The target is a DUF4145 domain-containing protein from Flavobacterium.

Target sequence: MYVIEHALHIEKLASETIGYILGIDWKNSKSFGNGSTALSFNQKIQIIQDLKGLDKIDIQKFSDFMGIRNKFAHVLSIKTFDDFFNSGKNGADVKKNLIKYYGFENSEIDEGLKNKIYFYRLFSDLLQILTQKIAKHEFERGKKAFTSEYLLSVLSEVGNLENGDDVLKKAFKKVDPR

Starting minibinder sequence: FFFERFLQRTIEYLLEGFKDLIDEDDPQVVKEVSEEFKKKVEKLEQQIHEYGDFGFGNFLRIQ

Predicted complex (target, then binder):
């Protein structure tokens, strides 16, 4: 199933993102497993939505994706995007959002294929958002680690000097992150 | 290791979705999405450059 398969990909990446940011070994964690007490798809996405640095449109894109996935996963009569979009107010609102984000003019592409393109664009944007969260977190971690290692190196060298206190003060004053 | 694997998986998922679209055998769909796919991959790789330069020392220590 096209929607369900893409949702599994998003859930896996969300699990990895949450685990990486929190320092959890997601591969060996019951929280990220298949047990009855594990985090659900919706719970993982809500955690992602609560992370700092997401704007309102990005948060809404995650909500739109959840809405599509939840209907395809749990409602047997929902087999096409049009089934979902026509299923009620939530489906209609998601369609309005997708057209607002990804709308394009091409009369030679039928509406069913346009809906697949909209969904792919939504999926792709979520991939981009998660990648950016990881990249920013990796950058900040690297920055802190480098600063800490330099300071520890200075302290180690100073520990071998008889005038260590004075050298330490001078060294700290000269060390500015670039 | 983690960020590189995460990016590889992300690109694989992006490619899988692209293949699902072009398997519809519609030339207009292929035309519509092919350049977008290329730009998406380029943007993902650019994020490494934008955020990875400061982490360079960390990579050297781990290696």
């Amino acid at each position: 199933m096209y929607v369900i398969e893409h949702a599994l990909h998003i859930e896996k990446l969300a699990s990895e993102t949450i685990g990486y940011i929190l320092g959890i070994d997601w591969k060996n964690s019951k929280s990220f497993g298949n047990g009855s007490t594990a985090l659900s798809f919706n719970q993982k996405i809500q955690i992602i939505q609560d992370l700092k640095g997401l704007d309102k449109i990005d948060i809404q894109k995650f909500s739109d994706f959840m809405g599509i996935r939840n209907k395809f996963a749990h409602v047997l009569s929902i087999k096409t995007f049009d089934d979902f979009f026509n299923s009620g107010k939530n489906g209609a609102d998601v369609k309005k959002n997708l057209i607002k984000y990804y709308g394009f003019e091409n009369s030679e592409i039928d509406e069913g294929l346009k809906n697949k393109i909209y969904f792919y664009r939504l999926f792709s944007d979520l991939l981009q958002i998660l990648t950016q969260k990881i990249a920013k977190h990796e950058f900040e971690r690297g920055k802190k680690a480098f600063t800490s290692e330099y300071l520890l190196s200075v302290l180690s060298e100073v520990g071998n000097l008889e005038n260590g206190d004075d050298v330490l003060k001078k060294a700290f004053k000269k060390v500015d992150p670039r | 290791f983690f960020f590189e694997r995460f990016l590889q998986r992300t690109i694989e998922y992006l490619l899988e979705g692209f293949k699902d679209l072009i398997d519809e055998d519609d030339p207009q769909v292929v035309k519509e999405v092919s350049e977008e796919f290329k730009k998406k991959v380029e943007k993902l790789e650019q994020q490494i450059h934008e955020y990875g330069d400061f982490g360079f020392g960390n990579f050297l220590r781990i290696q």

All structures and binding effects described here are computed, not measured.

We begin by changing the binder's tyrosine 51 to histidine. The tyrosine, on helix 2, lies against the target's Ala135, Lys136 and Phe139. With histidine installed, the binder is predicted to be about equivalent, so the starting sequence remains the working design. The smaller ring keeps Ala135 and Phe139, which suggests that the Lys136 contact adds little.

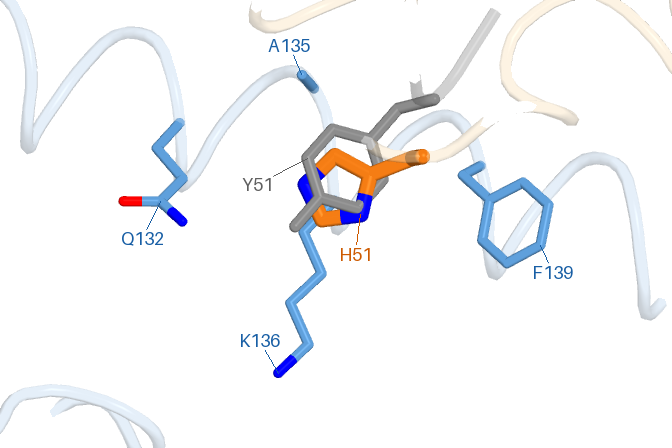
Tyrosine 51 to histidine, with the old side chain gray, the new one orange, and target residues Gln132, Ala135, Lys136 and Phe139 blue. Dashes in these pictures mark polar contacts in a single prediction; some don't hold up in repeat predictions, and the text doesn't count them.

Further along helix 2, phenylalanine 54 to leucine alters a residue with no lasting target contact. This variant is expected to bind about equally and is not kept. Leucine makes no steady contact either, which probably explains the tie.

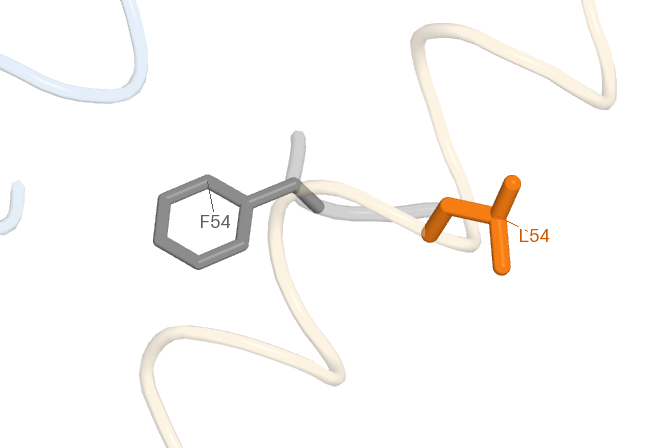
Phenylalanine 54 to leucine, with the old binder superimposed on the new pose and no target residue close enough to draw.

The next variant pairs leucine 44 to tyrosine with glutamate 50 to arginine, both on helix 2. Leu44 touches the target's Gln128 and Thr131, while Glu50 has no regular partner there. Introducing the pair increases predicted affinity, and both edits enter the working design. Tyr44 keeps Thr131 and hydrogen-bonds to the Gln128 backbone, while Arg50 stays unengaged. The binder's Leu7 and Phe18 also gain contacts. The hydrogen bond is a plausible cause, but the two edits cannot be separated.

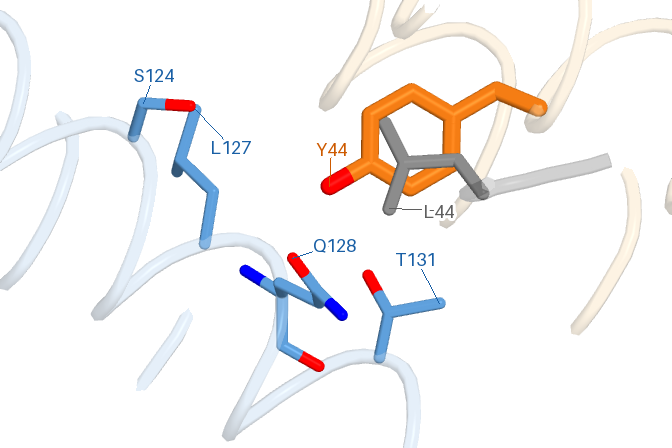
Leucine 44 to tyrosine, beside target Ser124, Leu127, Gln128 and Thr131.

Phenylalanine 18 to threonine comes with valine 29 to aspartate. Phe18, on helix 1, rests on the target's Tyr120, and Val29, on helix 2, sits among its Ile109, Leu113 and Ile117. These edits greatly weaken predicted binding and are dropped. The binder can no longer be placed reliably, so contacts offer no explanation, though making hydrophobic interface residues polar could well be costly.

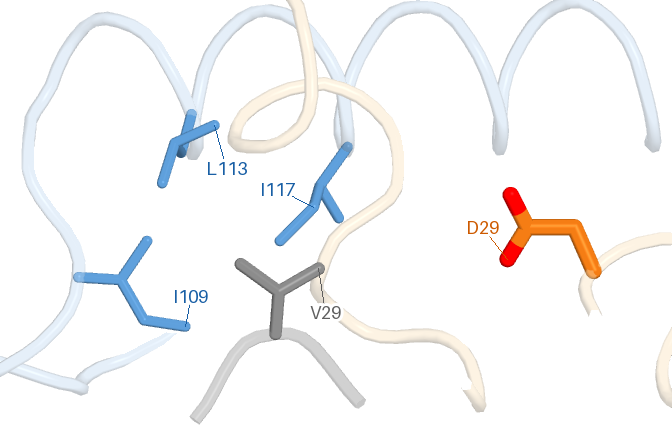
Valine 29 to aspartate, overlaid on the earlier pose, near target Ile109, Leu113 and Ile117.

Valine 29 to aspartate is then combined with phenylalanine 6 to isoleucine. Phe6, on helix 1, contacts the target's Leu13, Glu16, Leu130, Thr131 and Ile134. With both installed, the binder is predicted to be far inferior, and neither is kept. Of the former partners, Ile6 retains only Glu16 and Ile134, and Asp29 only Leu113. A carboxylate probably suits that hydrophobic patch poorly, although this variant alone cannot assign blame.

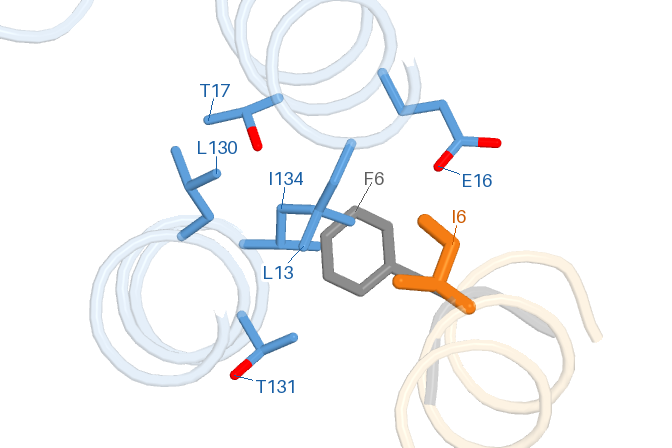
Phenylalanine 6 to isoleucine, among target Leu13, Glu16, Leu130, Thr131 and Ile134.

Next come phenylalanine 2 to lysine and glutamate 36 to arginine. Phe2, on helix 1, touches the target's Glu16, Tyr20, Trp26 and Ile134, while Glu36, on helix 2, forms a salt bridge with its Arg121. The variant is expected to bind far worse and is set aside. No trustworthy bound arrangement emerges. Arginine facing Arg121 would presumably turn attraction into repulsion, and losing the aromatic ring may contribute.

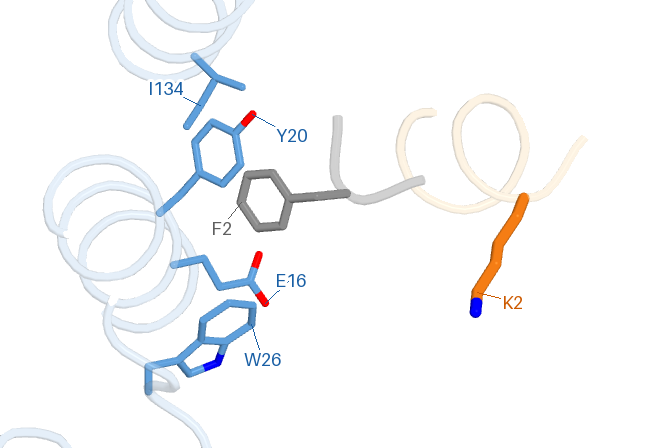
Phenylalanine 2 to lysine, overlaid on the earlier pose, near target Glu16, Tyr20, Trp26 and Ile134.

Phenylalanine 6 to leucine and tyrosine 44 to glutamine replace the ring beside target Leu13 and Leu130 and the one bonded to target Gln128. Introducing them leaves computed affinity about unchanged, and the working design stands. Leu6 touches only the target's Thr131 and Ile134, while Gln44 hydrogen-bonds to Gln128 and Thr131. Either both edits are tolerated or one offsets the other.

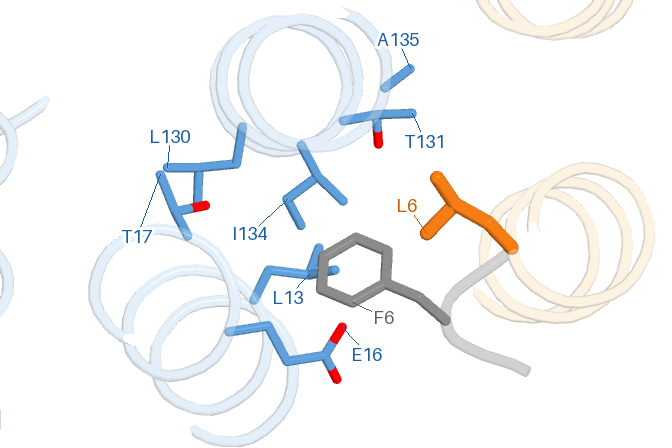
Phenylalanine 6 to leucine, among target Leu13, Glu16, Leu130, Thr131 and Ile134.

Leucine 7 to tryptophan changes a helix 1 residue that leans on the target's Thr131. This edit sharply weakens modelled binding and is discarded. Trp7 finds no stable contact, and the binder's Phe18 and Val29 lose target Tyr120 and Ile117, respectively. The indole may be too bulky, disturbing how the helices sit.

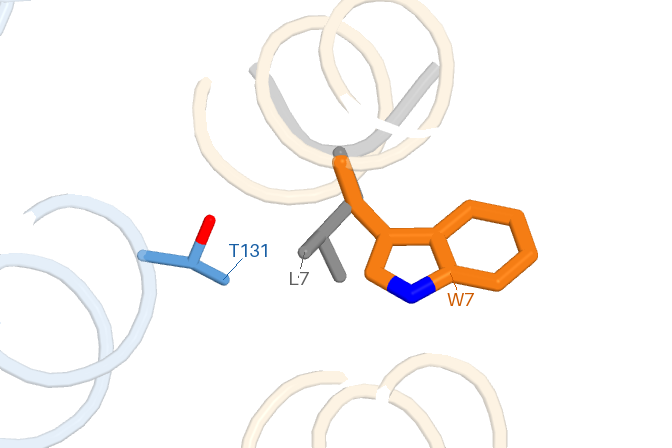
Leucine 7 to tryptophan, beside target Thr131.

Phenylalanine 2 to valine is paired with phenylalanine 56 to leucine. Phe2 covers the patch around target Tyr20, and Phe56, on helix 3, meets the target's Phe139, Gly142, Lys143 and Phe146. With these installed, the binder is predicted to be inferior, so both phenylalanines stay. Val2 reaches only Tyr20, Leu56 disengages, and the binder's Leu60 loses Phe146. Reduced packing at either site could be responsible.

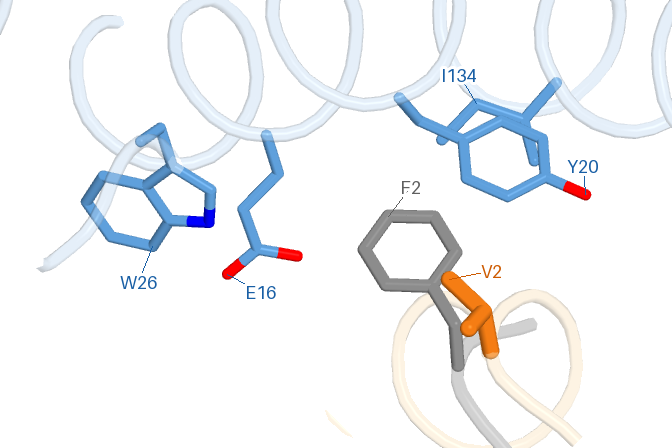
Phenylalanine 2 to valine, near target Glu16, Tyr20, Trp26 and Ile134.

On helix 2, valine 33 to glutamate replaces a side chain resting on the target's Ile117. The variant is expected to bind much worse and is not carried forward. Glu33 still touches Ile117 and even forms a salt bridge with target Arg121, but the binder's Leu7, Phe18 and Asp20 lose contacts. Partly burying a charge probably costs more than the bridge returns.

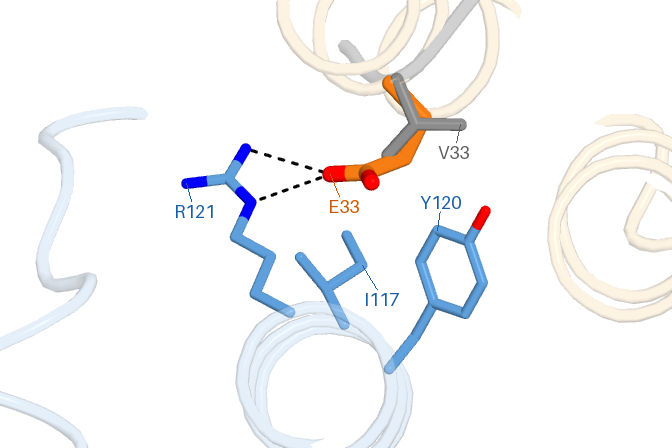
Valine 33 to glutamate, beside target Ile117, Tyr120 and Arg121.

Phenylalanine 6 to isoleucine now appears alone, removing the ring that spans target Leu13, Leu130 and their neighbours. Introducing it leaves predicted affinity essentially unchanged, and Phe6 stays. Ile6 settles against the target's Glu16, Tyr20 and Ile134, so a smaller hydrophobic residue apparently suffices. This points to Asp29 as the main liability in the earlier pairing.

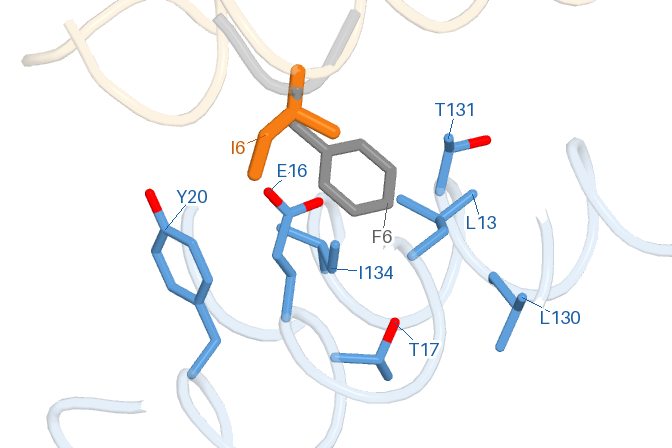
Phenylalanine 6 to isoleucine, near target Leu13, Glu16, Tyr20, Leu130 and Ile134.

Glycine 17 to serine alters a helix 1 position that only grazes the target's His6 and Tyr120. The edit strengthens predicted binding and joins the working design. Ser17 hydrogen-bonds to His6 and fits against it, Tyr120 and target Phe123, although the binder's Leu14 loses its backbone hydrogen bond to Tyr120. Serine likely fills a small gap, and replacing glycine may also steady the helix.

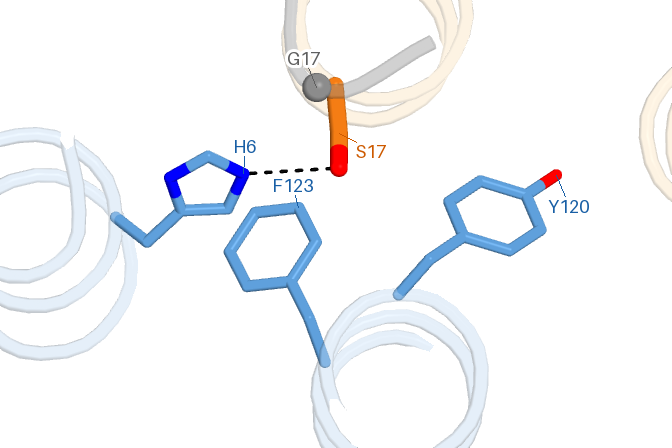
Glycine 17 to serine, among target His6, Tyr120 and Phe123.

Tyrosine 13 to threonine comes with aspartate 25 to leucine. Tyr13, on helix 1, lies against the target's His9, Leu13 and Phe123, whereas Asp25, in the following loop, has no persistent target contact. With both installed, the binder is predicted to be far inferior, and they are dropped. Its position on the target becomes uncertain. Lost aromatic packing, an altered loop, or both might be the cause.

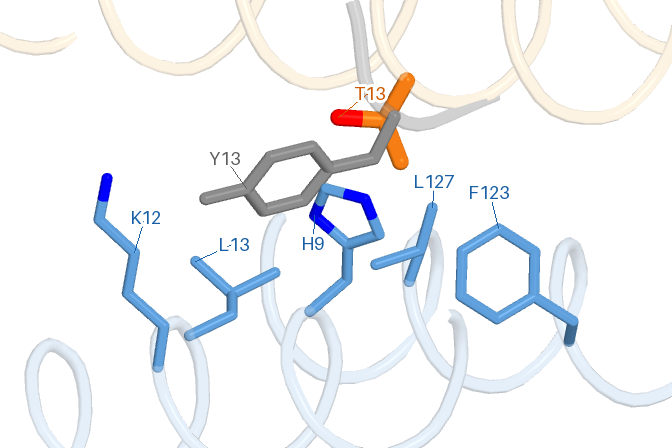
Tyrosine 13 to threonine, near target His9, Lys12, Leu13, Phe123 and Leu127.

Valine 33 to isoleucine returns to the contact with target Ile117. This variant is expected to bind about equally, and valine is retained. Ile33 keeps the same partner, though the binder's Phe18 slips off target Tyr120. Taken with the glutamate result, this suggests that the site accepts a little extra hydrocarbon far more readily than negative charge.

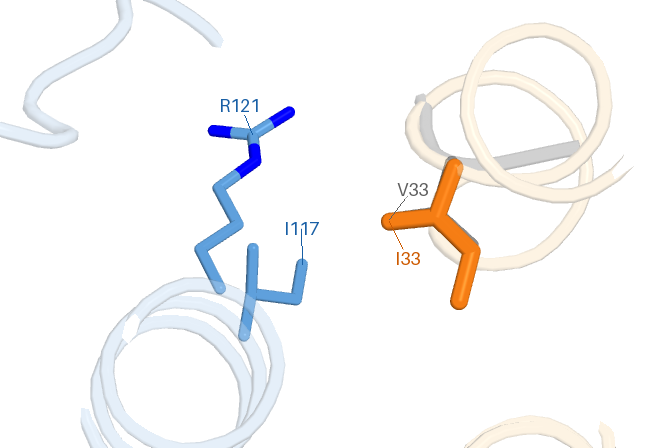
Valine 33 to isoleucine, beside target Ile117 and Arg121.

Phenylalanine 2 to arginine and phenylalanine 6 to isoleucine replace neighbouring rings that both touch the target's Glu16 and Ile134. Introducing them leaves modelled affinity about the same, and neither is adopted. Arg2 forms a salt bridge with Glu16 and lies along target Tyr20, while Ile6 meets Glu16, Tyr20 and Ile134. The bridge may compensate for lost packing. Since position 2 can carry a positive charge here, suspicion in the earlier lysine variant shifts toward Arg36.

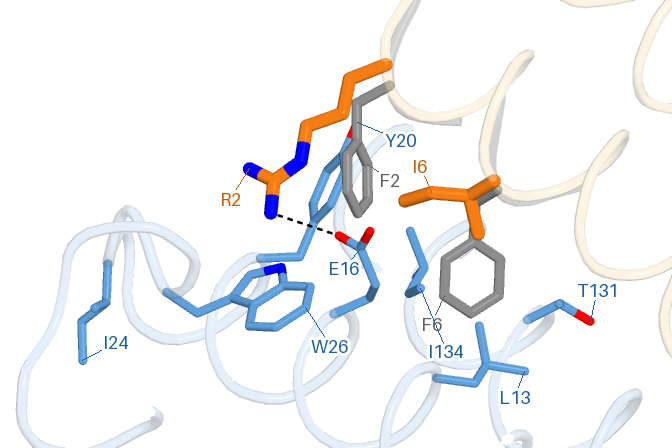
Phenylalanine 2 to arginine and phenylalanine 6 to isoleucine, near target Leu13, Glu16, Tyr20, Trp26 and Ile134.

Aspartate 25 to leucine is also combined with lysine 40 to arginine. Asp25 has no steady target partner, while Lys40, on helix 2, touches and hydrogen-bonds to the target's Ser124. The pair greatly weakens predicted binding and is rejected. Leu25 reaches target Leu113, and Arg40 gains a salt bridge with target Asp125 and a backbone hydrogen bond with Gln128. However, the binder shifts, and its Leu7, Asp20 and Glu24 lose contacts. Both variants containing Leu25 fare badly, which hints at the loop edit without isolating it.

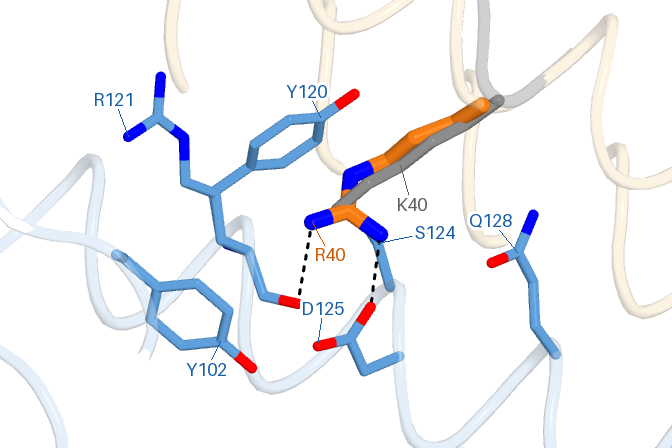
Lysine 40 to arginine, with the old binder superimposed on the new pose, near target Arg121, Ser124, Asp125 and Gln128.

The best design overall carries glycine 17 to serine, leucine 44 to tyrosine and glutamate 50 to arginine. It is predicted to bind far better than the starting design, with a confidently modelled interface.

Final sequence: FFFERFLQRTIEYLLESFKDLIDEDDPQVVKEVSEEFKKKVEKYEQQIHRYGDFGFGNFLRIQ

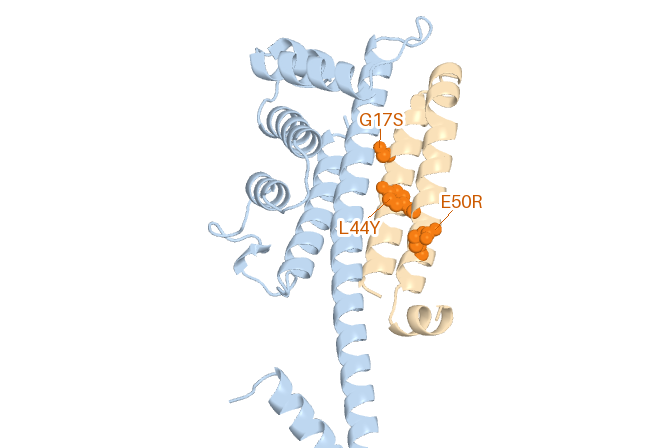
The final complex, with the target pale blue, the binder pale orange, and side chains that differ from the start as orange spheres.

Against this target, the predictions favor a largely hydrophobic face on helices 1 and 2. The binder's Phe2, Phe3 and Phe6 surround target Ile134, its Tyr13, Leu14 and Phe18 cover the region around target Tyr120 and Phe123, and its Leu21, Val29 and Val33 enclose target Ile117. Helix 3 adds packing on target Phe146. Position 6 accepts isoleucine, and alongside that edit position 2 accepts arginine.

The favored polar contacts are a small hydrogen-bonding side chain at 17 for target His6, a donor at 44 for target Gln128, and probably glutamates at 32 and 36 for target Arg121. The predictions argue against acidic residues at 29 or 33 and tryptophan at 7. Less certainly, because these edits come only in pairs, they disfavor arginine at 36 or 40, leucine at 25, and losing the rings at 13, 18 or 56. Above all, they favor preserving hydrophobic packing, since a new salt bridge alone is no assurance of better predicted binding.